# Side-Chain Substitutions in an Antibody Fv Directed at a Defensin

The target was a eukaryotic protein classed as a defensin. Its binding site combined loops with adjoining strands and presented a mixture of charged, polar and nonpolar side chains.

Target sequence: MQYSIVSRNLIFIIFTFFVSVHMTQAAYNVSFLIGECYGNFHSYVTDCNGSVLFDEGFRDCSRGNYLFQWYDAPSLYCVHAYPQIEPKTNRYIQYTNVNACLEIEGSELSYTITDLPDQIGHCWEP

Starting Fv: VH: EVKLVESGGGLVKPGGSLKLSCAASGFNFGEYLMSWVRQTPEKRLEWVVSILHDLILPYLDSVKGRFTVSRDNARNILYLQMTSLRSEDTAMYFCARYKLSEQPDDEKDIVWGAGTSVTVSS VL: DVLMTQTPLSLPVSLGDQASISCRSSQTLQTSSGENFLDWFLQKPGQSPKLLIYKASNRASGVPDRFSGSGSGTDFTLKISRVEAEDLGVYYCFQEKHEIPTFGGGTKLEIK

The predicted pose of the binder on its target:
Amino acid sequence: MQYSIVSRNLIFIIFTFFVSVHMTQAAYNVSFLIGECYGNFHSYVTDCNGSVLFDEGFRDCSRGNYLFQWYDAPSLYCVHAYPQIEPKTNRYIQYTNVNACLEIEGSELSYTITDLPDQIGHCWEP
Amino acid sequence: EVKLVESGGGLVKPGGSLKLSCAASGFNFGEYLMSWVRQTPEKRLEWVVSILHDLILPYLDSVKGRFTVSRDNARNILYLQMTSLRSEDTAMYFCARYKLSEQPDDEKDIVWGAGTSVTVSS
Amino acid sequence: DVLMTQTPLSLPVSLGDQASISCRSSQTLQTSSGENFLDWFLQKPGQSPKLLIYKASNRASGVPDRFSGSGSGTDFTLKISRVEAEDLGVYYCFQEKHEIPTFGGGTKLEIK
Repeated sequence: MQYSIVSRNLIFIIFTFFVSVHMTQAAYNVSFLIGECYGNFHSYVTDCNGSVLFDEGFRDCSRGNYLFQWYDAPSLYCVHAYPQIEPKTNRYIQYTNVNACLEIEGSELSYTITDLPDQIGHCWEP
Repeated sequence: EVKLVESGGGLVKPGGSLKLSCAASGFNFGEYLMSWVRQTPEKRLEWVVSILHDLILPYLDSVKGRFTVSRDNARNILYLQMTSLRSEDTAMYFCARYKLSEQPDDEKDIVWGAGTSVTVSS
Repeated sequence: DVLMTQTPLSLPVSLGDQASISCRSSQTLQTSSGENFLDWFLQKPGQSPKLLIYKASNRASGVPDRFSGSGSGTDFTLKISRVEAEDLGVYYCFQEKHEIPTFGGGTKLEIK
């Protein structure tokens, strides 16, 4: 019967749509603030497995309010920074199913990055 | 076994020049941040400059344009070329090996030489 | 530049006394995570400076537990619970959180 054929096609279309929707990846926002910071820092985002997803490059962290803002982060990602003087002091924070709000402070000799999860308004205020 | 030996200090008149040397041994010199730090007669300590590879961090403001840091990684020698010397530059000059903390919780690792004396006087 | 002010400039003590040295910075040395980027050095007579305390309260390797550091933000203290003769020298606070590293003016610990 025609409505039986249509019902099977509709079920298949709905199932295909469900599978497609379940396989779409979330998109999360990253805001990397500049606190009291001095020197040139490379900042970037990885999949926490060595693959670079976003790369801001080097910036003078004594100028501006952000190293970067990025809006396409996946469900698992790591936000990195390191100073020009010594890449081996690379620091990162891992994020899972959340937007990232974090801050860099210090100098190329001694710096830290800090997760600020409860300061969403602060992080996204231009 | 880490050794830093400064030399090249002495008595010089205002406006003169000196070149300090720091001979390093007991570690892989080319991989370390090296710094000049000076101690005035009043025992104040002043960080003068740091260098790693060919990257030079900001100089102490009072010496900018007059002092030039350099290094010879083949010979394991750190240099400080000083020009237009002033009486305020009178100090004991130390070289220091600084290992930047690779992990946030790492102990700071700084090794100092014994220093070389510079006196700028008429 | 960050001004580091130490008090006292000279601290005469008897052996076995407690000693307390203060350091104040003109700008905060505390990060948003609560870490304090303040170090203490000791220069014994005739020697070069050596690290004593890092990040305000952590003793460097080989430093006796009679040394303790405390404080946060702009105000820091170094304490020696029982002064020994080997503790003589000049104590310096130090920061490198800001662009040019700076030292305090020094505190000379001397035995009466």

Antibody residues carry the prefix HC (heavy chain) or LC (light chain) and are numbered sequentially along each chain; unprefixed residues belong to the target. Each round was compared with the baseline, the best design up to that point. All structures and binding effects were computed and would need experimental testing.

## Round 1: HC L57D and LC T28M

Predicted affinity fell sharply with HC L57D and LC T28M. HC Leu57, in CDR-H2, had rested against Ile85, Glu108 and Leu109, whereas LC Thr28, in CDR-L1, only grazed Glu36. The variant could not be placed reliably, leaving its contacts unknown. A carboxylate beside nonpolar and acidic residues was a plausible liability, though neither substitution was tested alone.

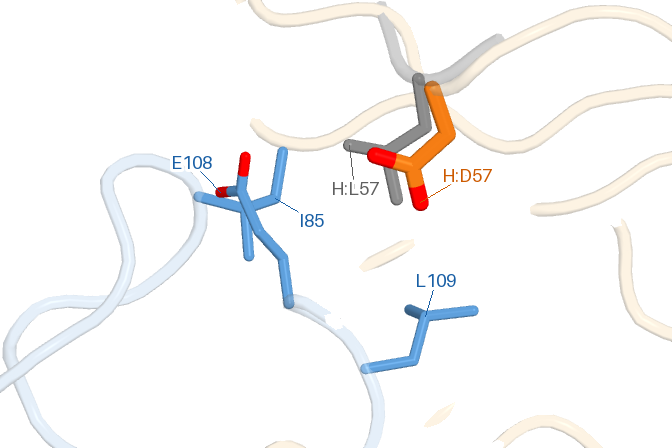
HC L57D, overlaid on the earlier pose near Ile85, Glu108 and Leu109, with the old side chain gray, the new one orange and target residues blue. Here and below, any dashes link polar atoms that lie close in one sampled model; a bond that most other predictions lack is treated as absent in the text.

## Round 2: HC Y98V and LC T31I

HC Y98V with LC T31I underperformed in silico. Valine lost the marginal contact of HC Tyr98, in CDR-H3, with Leu109. LC Ile31 kept threonine's contact with Thr112 and added Glu105, but LC Ser33 left Thr114 and LC Glu35 lost its hydrogen bond to Thr112. Disturbance of CDR-L1 may have outweighed the added packing.

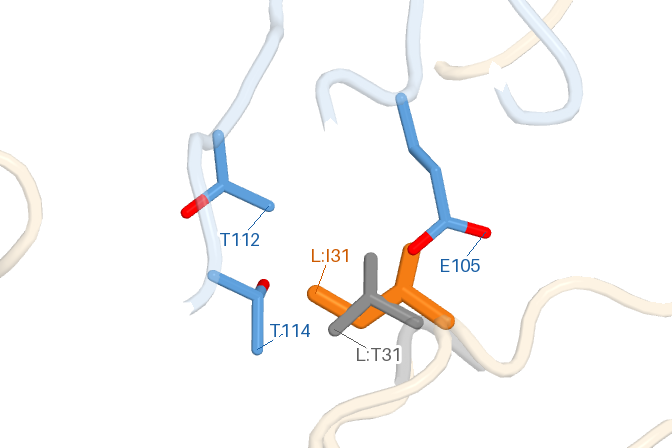
LC T31I with Glu105, Thr112 and Thr114.

## Round 3: LC S32T

LC S32T left predicted binding essentially unchanged. Threonine retained a hydroxyl and reproduced serine's hydrogen bonds to Glu103 and Glu105. Packing against Thr114 disappeared at little apparent cost, and the baseline kept serine.

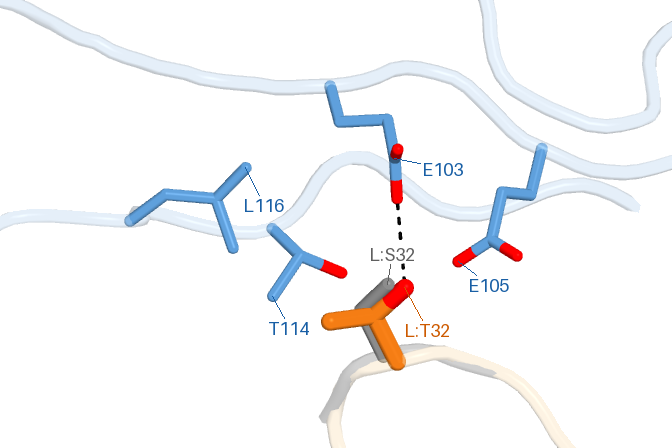
LC S32T with Glu103, Glu105 and Thr114.

## Round 4: HC S101Q

Computed binding went up with HC S101Q, which entered the baseline. Both serine and glutamine at this CDR-H3 position formed a backbone hydrogen bond to Arg91, so the contacts did not explain the gain.

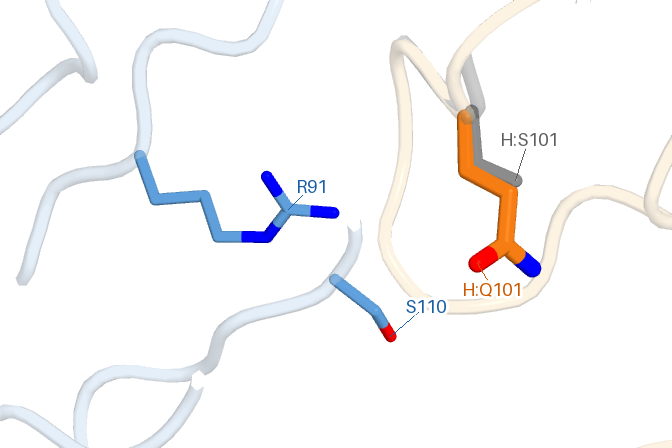
HC S101Q with Arg91 and Ser110.

## Round 5: LC F37L

LC F37L was expected to reduce affinity greatly. The CDR-L1 phenylalanine had lain across Ser110, Tyr111 and Thr112. Leucine only brushed Ser110, and LC Thr31 lost a contact with Glu105. Hydrophobicity alone seemed insufficient: this surface probably needed the reach and flat face of a ring.

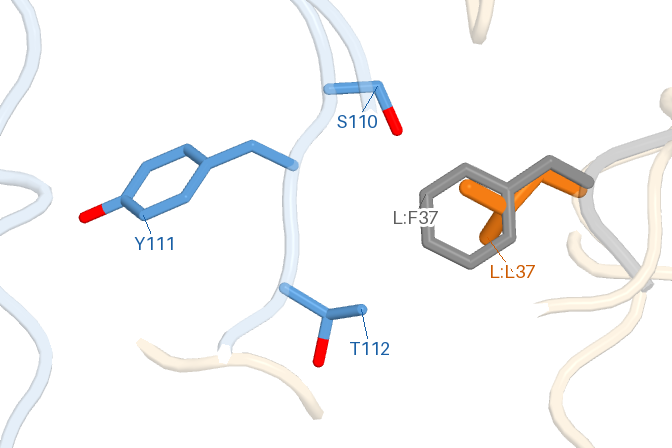
LC F37L with Ser110, Tyr111 and Thr112.

## Round 6: HC L52K

With HC L52K, predicted affinity rose, and the substitution was carried forward. Leucine, in CDR-H2, had packed against Ile85 and Glu86. Lysine preserved the Ile85 contact and formed a salt bridge with Glu86, although HC Leu33 lost touch with Leu109. A hydrocarbon stem ending in a positive charge appeared well matched to these neighboring nonpolar and acidic residues.

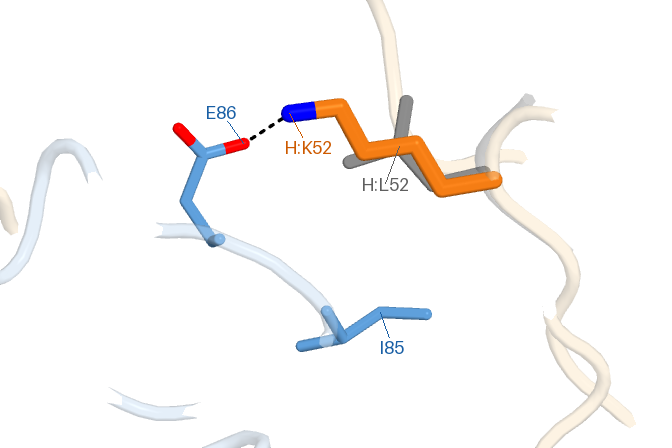
HC L52K with Ile85 and Glu86.

## Round 7: HC L100R and HC P104A

Predicted binding was reduced by the CDR-H3 pair HC L100R and HC P104A. Arginine gave up leucine's packing on Glu86 and Leu109 and lay near the like-charged Lys88, while alanine retained proline's contact with Arg91. Arg91 gained a salt bridge to HC Asp105, but also approached LC Lys55 and lost its hydrogen bond with HC Gln101. HC Glu102 left Lys88. Repulsion and lost packing probably contributed, though removing proline could also have altered the loop.

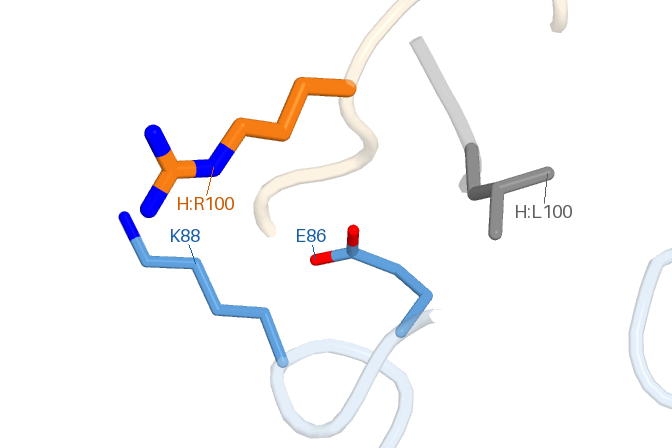
HC L100R near Glu86 and Lys88, with the earlier binder overlaid on the new pose.

## Round 8: LC S32R and LC E96D

Together, LC S32R and LC E96D outperformed the baseline in silico and were adopted. Arginine exchanged serine's side-chain hydrogen bonds for a salt bridge with Glu103, kept the backbone bond to Glu105, packed against Leu116 and hydrogen-bonded to Gln119. In CDR-L3, the shorter aspartate retained contacts with Ser107 and Leu109 and replaced packing on Ser110 with a hydrogen bond. HC Glu102 also gained a backbone bond to Arg91. Either substitution, or both, could have supplied the benefit.

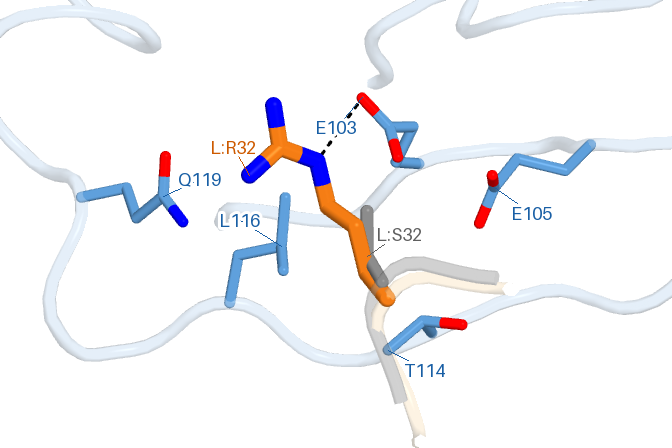
LC S32R with Glu103, Glu105, Leu116 and Gln119.

## Round 9: HC L100I and LC H98K

Computed binding went down when HC L100I was combined with LC H98K. Isoleucine matched leucine's contacts with Glu86, Thr89 and Leu109. The CDR-L3 lysine abandoned histidine's partner, Tyr38, for a salt bridge with Glu36, and LC Lys97 gained contact with Gly106. These additions apparently could not offset the loss of Tyr38 and of the links from HC Glu102 to Arg91, LC Ser33 to Thr114 and LC Glu35 to Thr112.

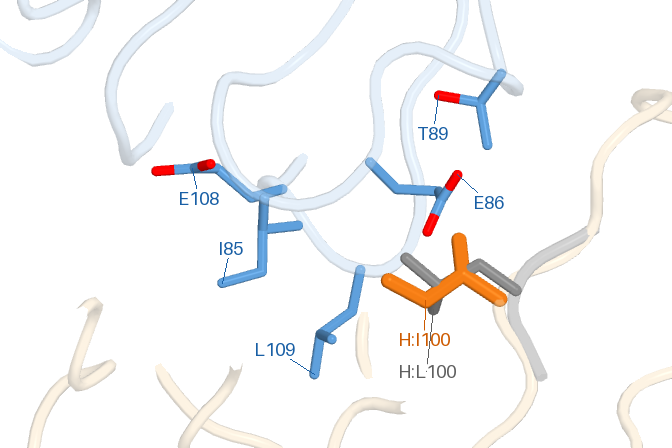
HC L100I with Glu86, Thr89 and Leu109.

## Round 10: HC K52Y

HC K52Y caused a steep fall in predicted affinity. Tyrosine still touched Ile85, as HC Leu100 now did too. It lacked, however, both the Glu86 salt bridge and the hydrogen bond that the baseline lysine made to the Ile85 backbone, a likely source of the decline.

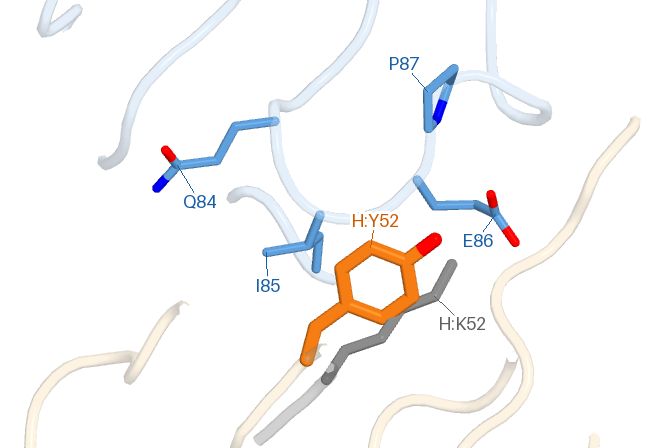
HC K52Y with Ile85 and Glu86.

## Round 11: HC L57I and LC D96E

The pairing of HC L57I with the reversion LC D96E was expected to reduce affinity. Isoleucine kept leucine's contacts with Ile85 and Leu109 but missed Glu108. Glutamate packed against Ser110 without aspartate's hydrogen bond, and HC Glu102 lost its bond to Arg91. This was consistent with a preference for aspartate, but did not isolate it.

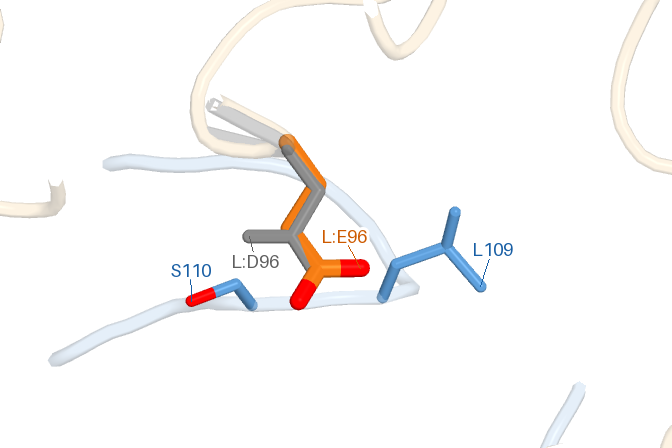
LC D96E with Leu109 and Ser110.

## Round 12: LC R32K

Predicted binding barely moved with LC R32K, and arginine was retained. Lysine preserved the Glu103 salt bridge, the Glu105 backbone bond and the Leu116 packing. Only the Gln119 hydrogen bond was lost, suggesting that it contributed little.

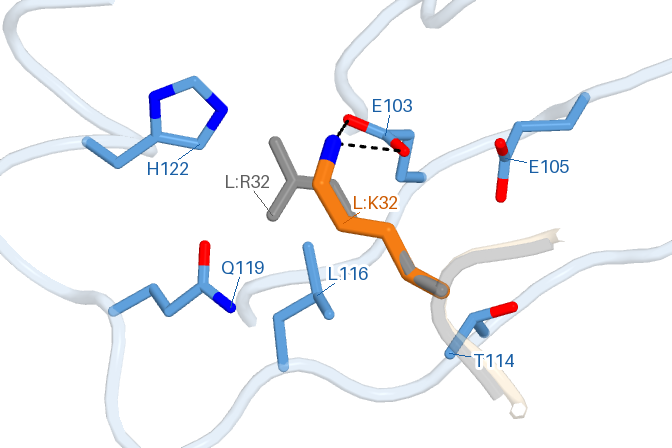
LC R32K with Glu103, Glu105, Leu116 and Gln119.

## Round 13: HC L33M

HC L33M performed about as well as the baseline in silico and was not adopted. Methionine, in CDR-H1, touched Leu109 where leucine had touched Ile85, apparently an even exchange of nonpolar contacts. An accompanying salt bridge between LC Lys97 and Glu36 brought no evident advantage.

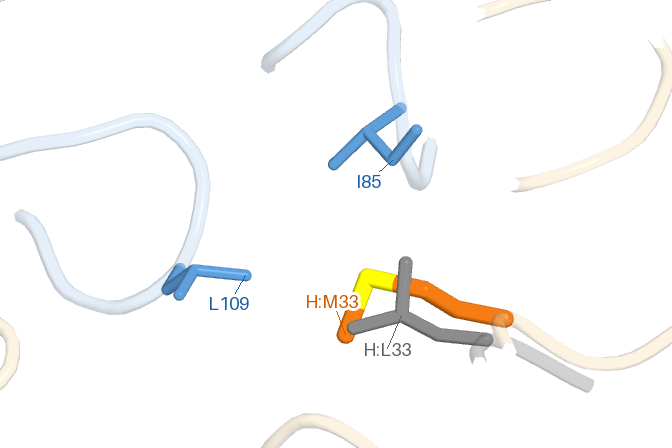
HC L33M with Ile85 and Leu109.

## Round 14: HC K52F

Computed binding went down sharply with HC K52F. Like tyrosine, phenylalanine packed on Ile85, joined by HC Leu100, but forfeited lysine's polar interactions. HC Glu102 also lost its bond to Arg91. Both rings cost more than lysine had gained over leucine, so their bulk may have compounded the missing charge.

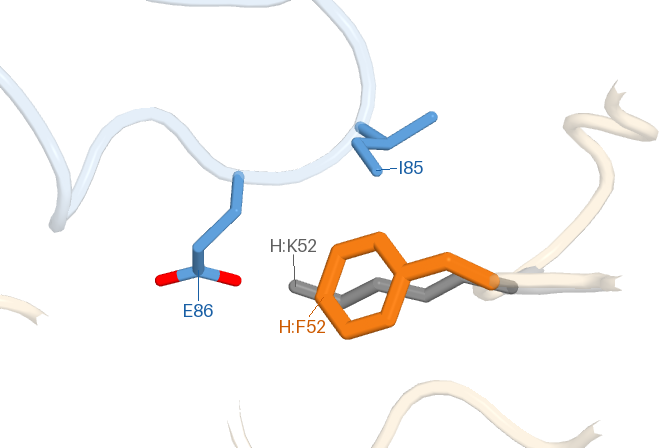
HC K52F with Ile85 and Glu86.

## Round 15: LC K97Y

After LC K97Y, predicted binding was effectively unchanged, and lysine stayed. Tyrosine added packing on Glu105 and Gly106, while LC Thr31 lost its Glu105 contact. The main-chain hydrogen bond with Ser107 persisted, perhaps explaining the tolerance for such different side chains.

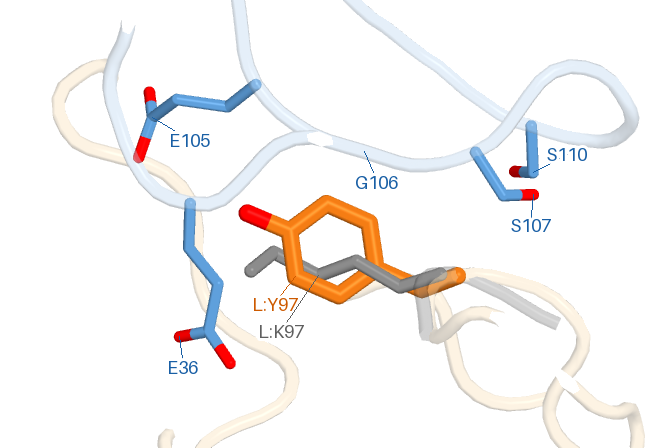
LC K97Y with Glu105, Gly106 and Ser107.

## The final design: HC L52K, HC S101Q, LC S32R and LC E96D

The best design was the baseline established in round 8. Its predicted binding was greatly improved over the starting Fv, and its interface was modelled with confidence.

Final Fv: VH: EVKLVESGGGLVKPGGSLKLSCAASGFNFGEYLMSWVRQTPEKRLEWVVSIKHDLILPYLDSVKGRFTVSRDNARNILYLQMTSLRSEDTAMYFCARYKLQEQPDDEKDIVWGAGTSVTVSS VL: DVLMTQTPLSLPVSLGDQASISCRSSQTLQTRSGENFLDWFLQKPGQSPKLLIYKASNRASGVPDRFSGSGSGTDFTLKISRVEAEDLGVYYCFQDKHEIPTFGGGTKLEIK

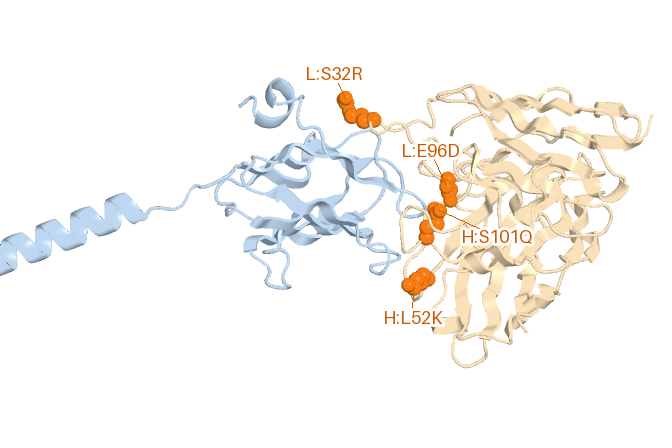
The final complex, with the target pale blue, the binder pale orange and the substituted side chains as orange spheres.

## What the predictions favored

The clearest preferences were for lysine at HC 52, spanning Ile85 and Glu86, and phenylalanine at LC 37, covering Ser110 through Thr112. Glutamine was favored over serine at HC 101, for reasons that remained unclear. Paired substitutions more tentatively supported leucines at HC 57 and HC 100 around Leu109, histidine at LC 98 against Tyr38, aspartate at LC 96 beside Ser110, and a long positive side chain at LC 32 facing Glu103, where arginine and lysine served about equally. HC 33 accepted methionine, and LC 97 accepted tyrosine.

The predictions argued against aromatic rings at HC 52 and against replacing the LC 37 ring with leucine. Less certainly, they disfavored an acid at HC 57, a positive charge near Lys88, and new contacts gained at the expense of the CDR-L1 hold on Thr112 and Thr114.